Biochemist: The site is a helical surface crowded with acidic side chains, with a few hydrophobic ones among them. How does a nanobody cover it when carboxylates are so costly to take out of water? The target is a saposin B-type domain-containing protein from Aspergillaceae.

Target: MKLTLLTMLSALSVTWAIPFTSGADNVLARRDAECDFCKDVNGRMIQEIGNFRTEEKIVSTLENICSLYKRSEQSKCDNFIEKNANELIHILVEESDPSAACTLLGSCV

Starting nanobody: QVQLVESGGGLVQAGGSLRLSCAASGRTFSKYNMGWFRQAPGKEREFVAAIGRFGRSTYYADSVKGRFTISRDNAKNTVYLQMNSLKPEDTAVYYCAAGRKMSDSLTAEDYDYWGQGTQVTVSS

Modelled complex:
């Protein structure tokens, strides 16, 4: 609420770049949401795996990771894991950054 | 929302083999880690074996390692327990169980759904 409150009004009016791409915005917003969810899952995976980055540990963590989500999100997690588990096992042996892992999966650009 | 039905139990001589099956009904079988537990008369239910939802992680009680093999077929919604070199100590009611979690303690608390059990009797 500072000095920038009045200037934010003019900066806000320059957000026309978003309105001109309404159809493309829906596609990009869906891709952004997929990327964000991928990073959330991989962040939880990396936390649960800790320093013990064997395929055995990664597999067991993948088998349990969706139990960490509330019930309303568990189907979304189950679908993500069913699609990506095999590739994630190999990626997470070496990768410690959720964003990099999700780029390798194709969920992020 | 998973119903589990065990089959394949019976009477067998020591040294023999049995294969237990657990048929799951429900559209979400592939979401569950699966386990086998057993309970002999007068004893608490004990862990026997577990398999992760992908069929790649398996766990066994020390008393059954090398003799029992757990497997699953997600296309058939079925979990199996192959029991070889059976001993009289293996006599129990065997229960199939399904859960979302599989802790390192491998306890009954990790499982939400249970079958009715199938009797296995190993005669000496």
């Amino acid at each position: 609420m500072k000095l920038t409150l009045l200037t934010m009004l003019s900066a806000l009016s320059v957000t026309w770049a978003i309105p001109f791409t309404s159809g493309a915005d829906n596609v990009l917003a869906r891709r952004d949401a997929e990327c964000d969810f991928c990073k959330d899952v991989n962040g939880r995976m990396i936390q649960e795996i800790g320093n013990f980055r064997t395929e055995e540990k990664i597999v067991s963590t993948l088998e349990n990771i969706c139990s960490l989500y509330k019930r309303s999100e568990q189907s979304k997690c189950d679908n993500f894991i069913e699609k990506n588990a095999n590739e994630l096992i190999h990626i997470l042996v070496e990768e410690s950054d959720p964003s990099a892992a999700c780029t390798l999966l194709g969920s992020c650009v | 929302q998973v119903q589990l039905v065990e089959s394949g139990g019976g009477l067998v001589q020591a040294g023999g083999s049995l294969r237990l099956s657990c048929a799951a009904s429900g559209r979400t079988f592939s979401k569950y880690n699966m386990g086998w537990f057993r309970q002999a008369p007068g004893k608490e239910r004990e862990f026997v074996a577990a398999i992760g939802r992908f069929g790649r992680s398996t766990y066994y009680a020390d008393s059954v390692k090398g003799r029992f093999t757990i497997s699953r077929d997600n296309a058939k919604n079925t979990v199996y327990l192959q029991m070889n070199s059976l001993k009289p100590e293996d006599t129990a009611v065997y229960y199939c169980a399904a859960g979302r979690k599989m802790s390192d303690s491998l306890t009954a608390e990790d499982y939400d759904y249970w079958g009715q059990g199938t009797q296995v009797t190993v005669s000496s």

Structural biologist: The structures and the effects on binding are all computed predictions, not measurements. Numbering runs sequentially along each chain, with no antibody scheme. Initially, binder K31, R53 and R100 form salt bridges with target D78, while binder F54 lies against target L62, E63, I81 and A85.

Biochemist: What happens in the first trial, G52→H in CDR2 with R100→N in CDR3?

Structural biologist: Predicted affinity falls. G52 only grazes target E63, while R100 pairs with target D78. The variant cannot be placed reliably, and either added bulk or lost charge could be responsible.

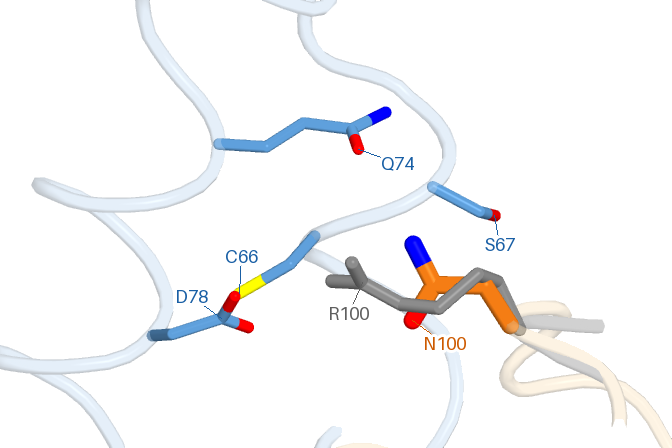
R100→N overlaid on the earlier pose, with the old side chain gray, the new one orange, and target S67, Q74 and D78 blue. These views use one predicted model apiece and draw its polar contacts as dashes; some don't hold up in repeat predictions, and the text doesn't count them.

Biochemist: And R56→Y in CDR2?

Structural biologist: It is predicted to strengthen binding and is kept. Like arginine, tyrosine touches target V59 and hydrogen-bonds to N86, but it adds packing against E63 and I89 and a backbone hydrogen bond to E63. The ring probably suits this partly hydrophobic patch, although binder F54 loses touch with target L62 and A85.

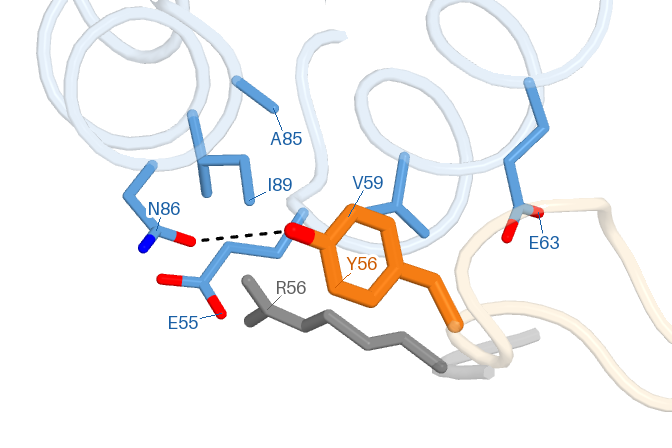
R56→Y with target V59, E63, N86 and I89.

Biochemist: What about R100→F?

Structural biologist: Computed binding goes down sharply. Phenylalanine cannot replace the salt bridge to target D78, a likely cause, though no dependable pose emerges.

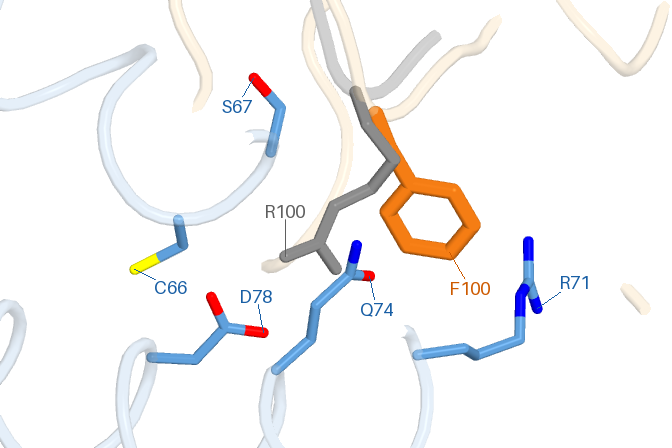
R100→F with target S67, Q74 and D78.

Biochemist: How does S57→P in CDR2 fare?

Structural biologist: Predicted affinity falls steeply. Serine hydrogen-bonds to target E63 through both side chain and backbone. Proline has neither a hydroxyl nor a backbone NH, which may matter in this design, but its own contacts are uncertain.

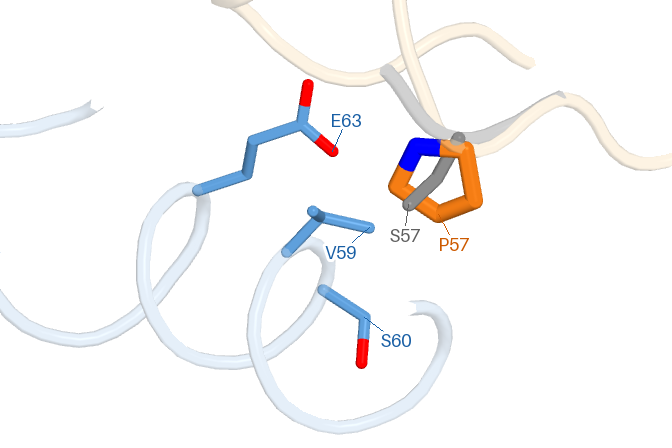
S57→P overlaid on the earlier pose, near target V59, S60 and E63.

Biochemist: And S57→P together with M102→F in CDR3?

Structural biologist: The pair is predicted to weaken binding greatly. Serine's bonds to target E63 are again removed. Without a trustworthy pose, I cannot tell whether F102 keeps methionine's backbone hydrogen bond to target N64.

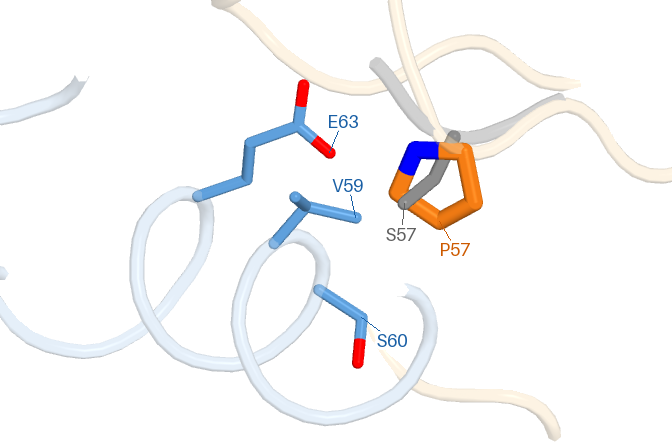
S57→P from the double variant, overlaid on the earlier pose beside target S60 and E63.

Biochemist: What does S57→G do?

Structural biologist: Computed binding goes down, and the placement is uncertain. Glycine removes the hydroxyl that bonds to target E63 and may also loosen the loop.

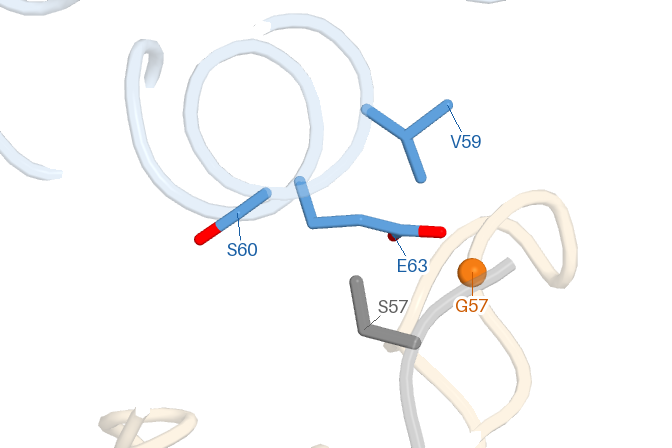
S57→G with target V59, S60 and E63.

Biochemist: What about K31→R in CDR1 with R100→V?

Structural biologist: Predicted affinity falls a long way. Both original residues pair with target D78. Position 31 stays positive while 100 loses its charge, so I suspect the valine, but the substitutions come together and their contacts are unresolved.

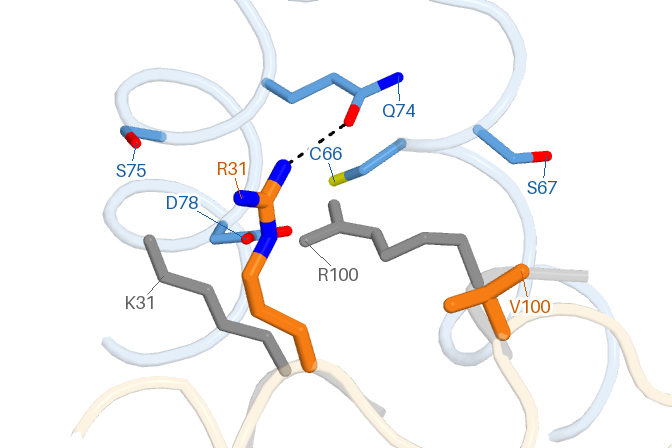
K31→R and R100→V with target Q74, S75 and D78.

Biochemist: And M102→F alone?

Structural biologist: Computed binding goes up, so F102 joins Y56 in the best design so far. The backbone bond to target N64 remains, and the ring adds packing against E63 and N64, plausibly covering their methylene groups better than flexible methionine does. That points to proline as the liability in the earlier pair.

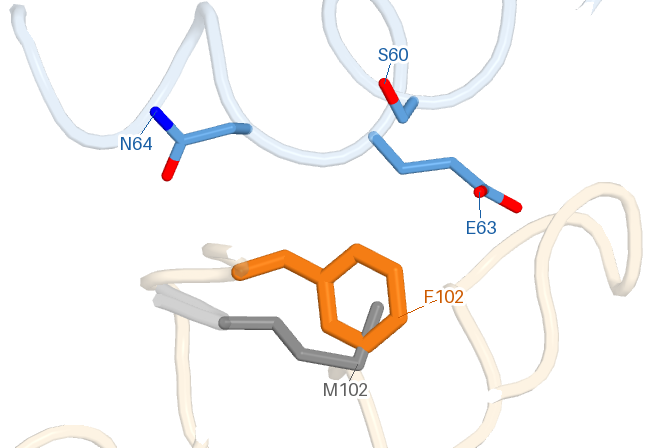
M102→F with target S60, E63 and N64.

Biochemist: What does R100→N do by itself here?

Structural biologist: It is predicted to weaken binding severely. Arginine now rests on target S67, hydrogen-bonds to Q74 and pairs with D78. Neutral asparagine is probably too short to do the same, though the variant has no reliable placement.

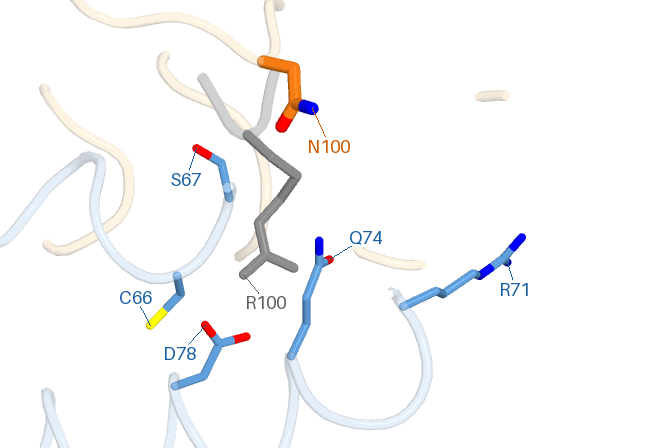
R100→N with target S67, Q74 and D78.

Biochemist: How about R53→F in CDR2 with D104→E in CDR3?

Structural biologist: Predicted affinity rises, and both are carried forward. Position 53 gives up salt bridges to target D78 and E82, stays against E63 and gains a backbone hydrogen bond to it. Binder F54 shifts from target I81 and E82 toward V59, L62 and A85. Neither residue at 104 makes lasting target contact, so repacking around CDR2 seems the likelier cause, but neither substitution is tested alone.

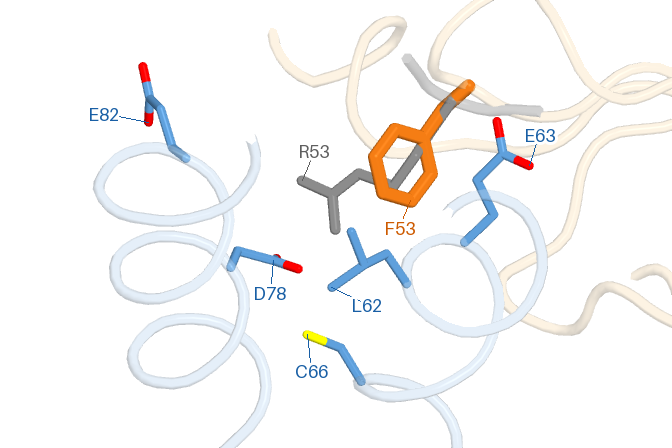
R53→F with target L62, E63, D78 and E82.

Biochemist: And S57→R?

Structural biologist: Computed binding drops heavily, leaving no credible pose. Serine now touches target S60 and hydrogen-bonds to E63 through its side chain. Arginine may be too large here, despite the nearby acids.

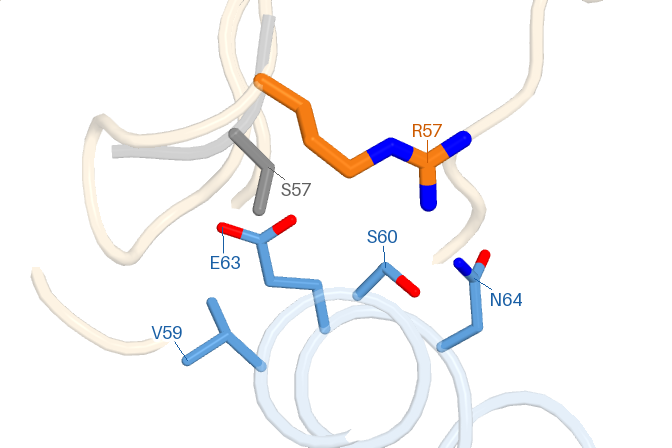
S57→R with target S60, E63 and N64.

Biochemist: What comes of S57→H with F102→V?

Structural biologist: A large fall in predicted affinity. Histidine touches target E56, V59 and S60 but lacks serine's bond to E63. Valine keeps the backbone bond to target N64 but loses the ring's packing against S60, E63 and N64. Either loss could contribute.

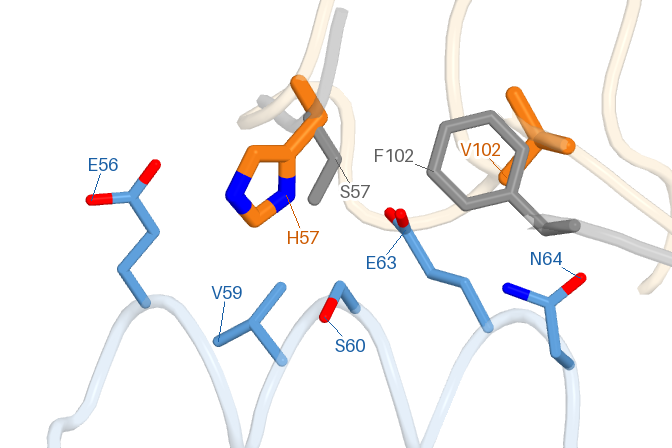
S57→H and F102→V with target E56, S60, E63 and N64.

Biochemist: And F54→Y with F102→V?

Structural biologist: Together they are predicted to weaken binding markedly. Tyrosine retains F54's contacts except target A85, and valine again sheds the packing at 102. The shared valine is suspect, though a hydroxyl beside hydrophobic residues could also cost something.

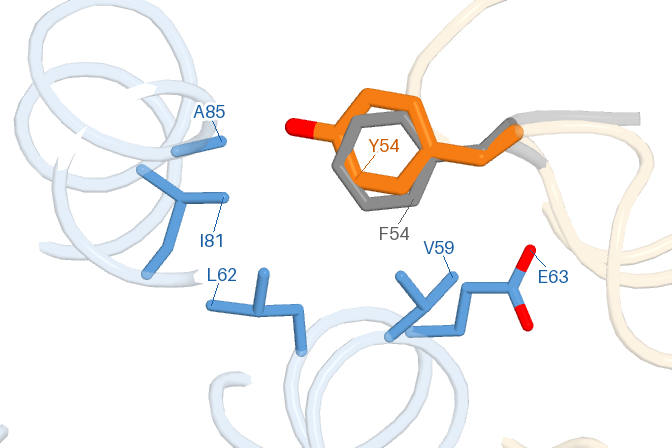
F54→Y with target V59, L62, E63 and A85.

Biochemist: What about F53→A?

Structural biologist: Predicted affinity falls sharply, and the pose becomes uncertain. F53 lies against target E63, and a methyl group probably cannot fill the space its ring leaves.

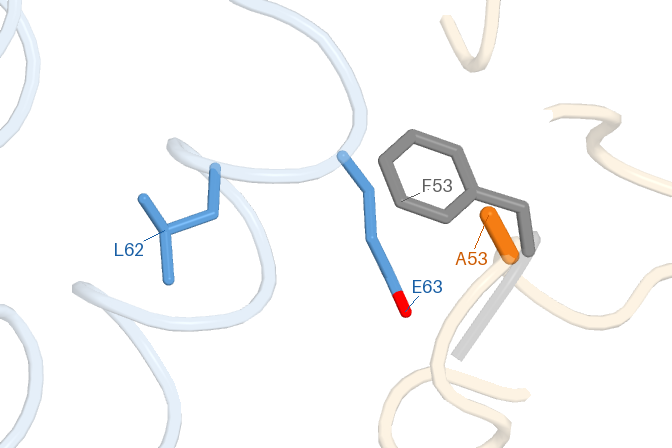
F53→A with target L62 and E63.

Biochemist: How does S57→P fare on the best design so far?

Structural biologist: This time computed binding goes up, and proline stays. It gives up the hydrogen bond to target E63, keeps contact with S60 and adds E56, while binder Y56 gains a hydrogen bond to target E55. Only R53→F and D104→E separate this from the earlier proline and F102 pair. Serine's backbone bond to target E63 is already absent here, so proline may now cost less and steady the loop.

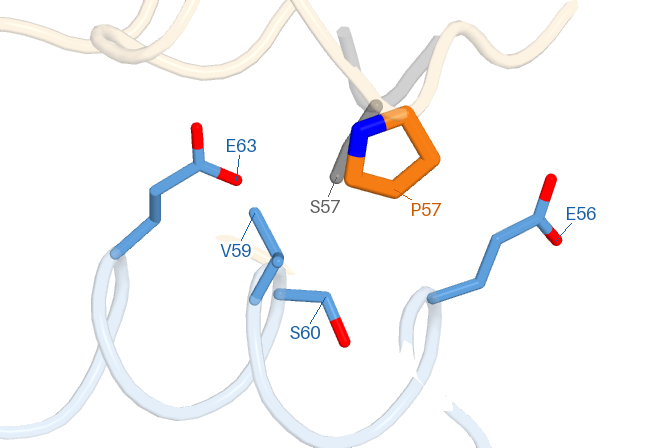
S57→P with target E56, V59, S60 and E63.

Biochemist: And F54→Y with P57→R?

Structural biologist: Predicted affinity falls far, with no dependable pose. The pair adds a hydroxyl where F54 meets target V59, L62, I81 and A85, and a long charged chain where proline meets target E56 and S60. Either could disrupt the fit.

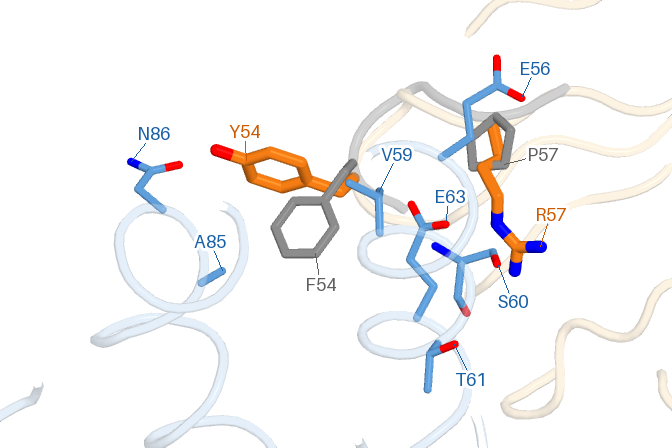
F54→Y and P57→R overlaid on the earlier pose, near target E56, V59, S60 and A85.

Biochemist: What about F53→L with F102→V?

Structural biologist: Computed binding goes down steeply. Both rings lie against target E63, and F102 also covers target S60. Smaller aliphatic groups may not match that coverage, but the new contacts cannot be established.

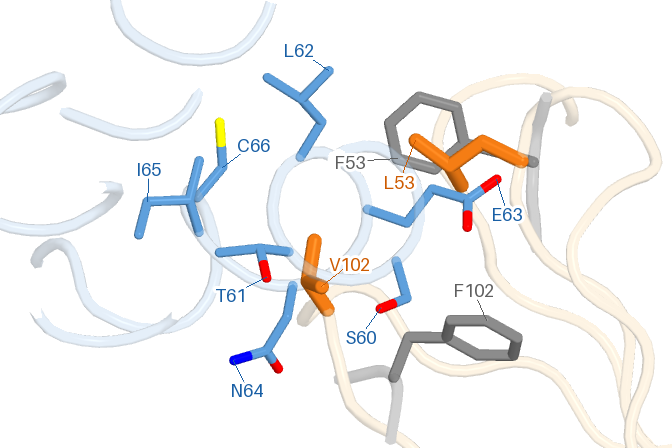
F53→L and F102→V overlaid on the earlier pose, near target S60, E63 and N64.

Biochemist: Which design comes out best overall?

Structural biologist: The one carrying R53→F, R56→Y, S57→P, M102→F and D104→E. Its predicted binding is far stronger than the starting design's, and its interface is modelled with confidence.

Final nanobody: QVQLVESGGGLVQAGGSLRLSCAASGRTFSKYNMGWFRQAPGKEREFVAAIGFFGYPTYYADSVKGRFTISRDNAKNTVYLQMNSLKPEDTAVYYCAAGRKFSESLTAEDYDYWGQGTQVTVSS

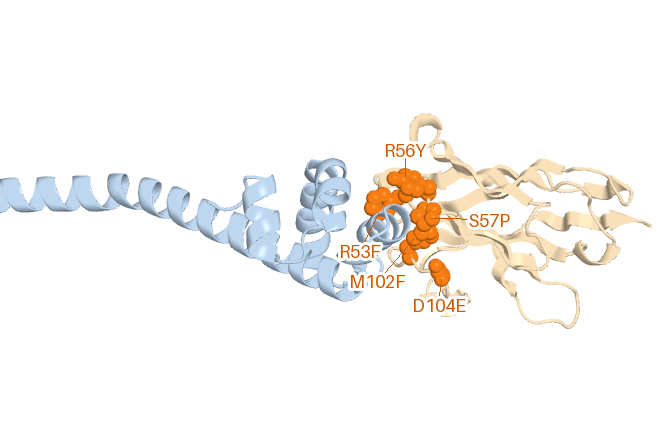
The final complex, with the target pale blue, the binder pale orange and the substituted side chains as orange spheres.

Biochemist: So what does this target want from a binder?

Structural biologist: The predictions favor aromatic coverage and backbone hydrogen bonds around target E63 and N64. Binder F53 and F102 lie against E63, F54 covers the hydrophobic patch, and Y56 meets target V59 and E55. Positive charge is favored at particular spots, with binder R100 pairing with target D78 and binder K31 with target E82. Position 57 prefers a compact residue, with proline favored only once F53 and E104 are present. The predictions argue against replacing R100, putting large side chains at 57 or shrinking the ring at 53. Valine at 102 and tyrosine at 54 also look unfavorable, though they appear only in paired substitutions.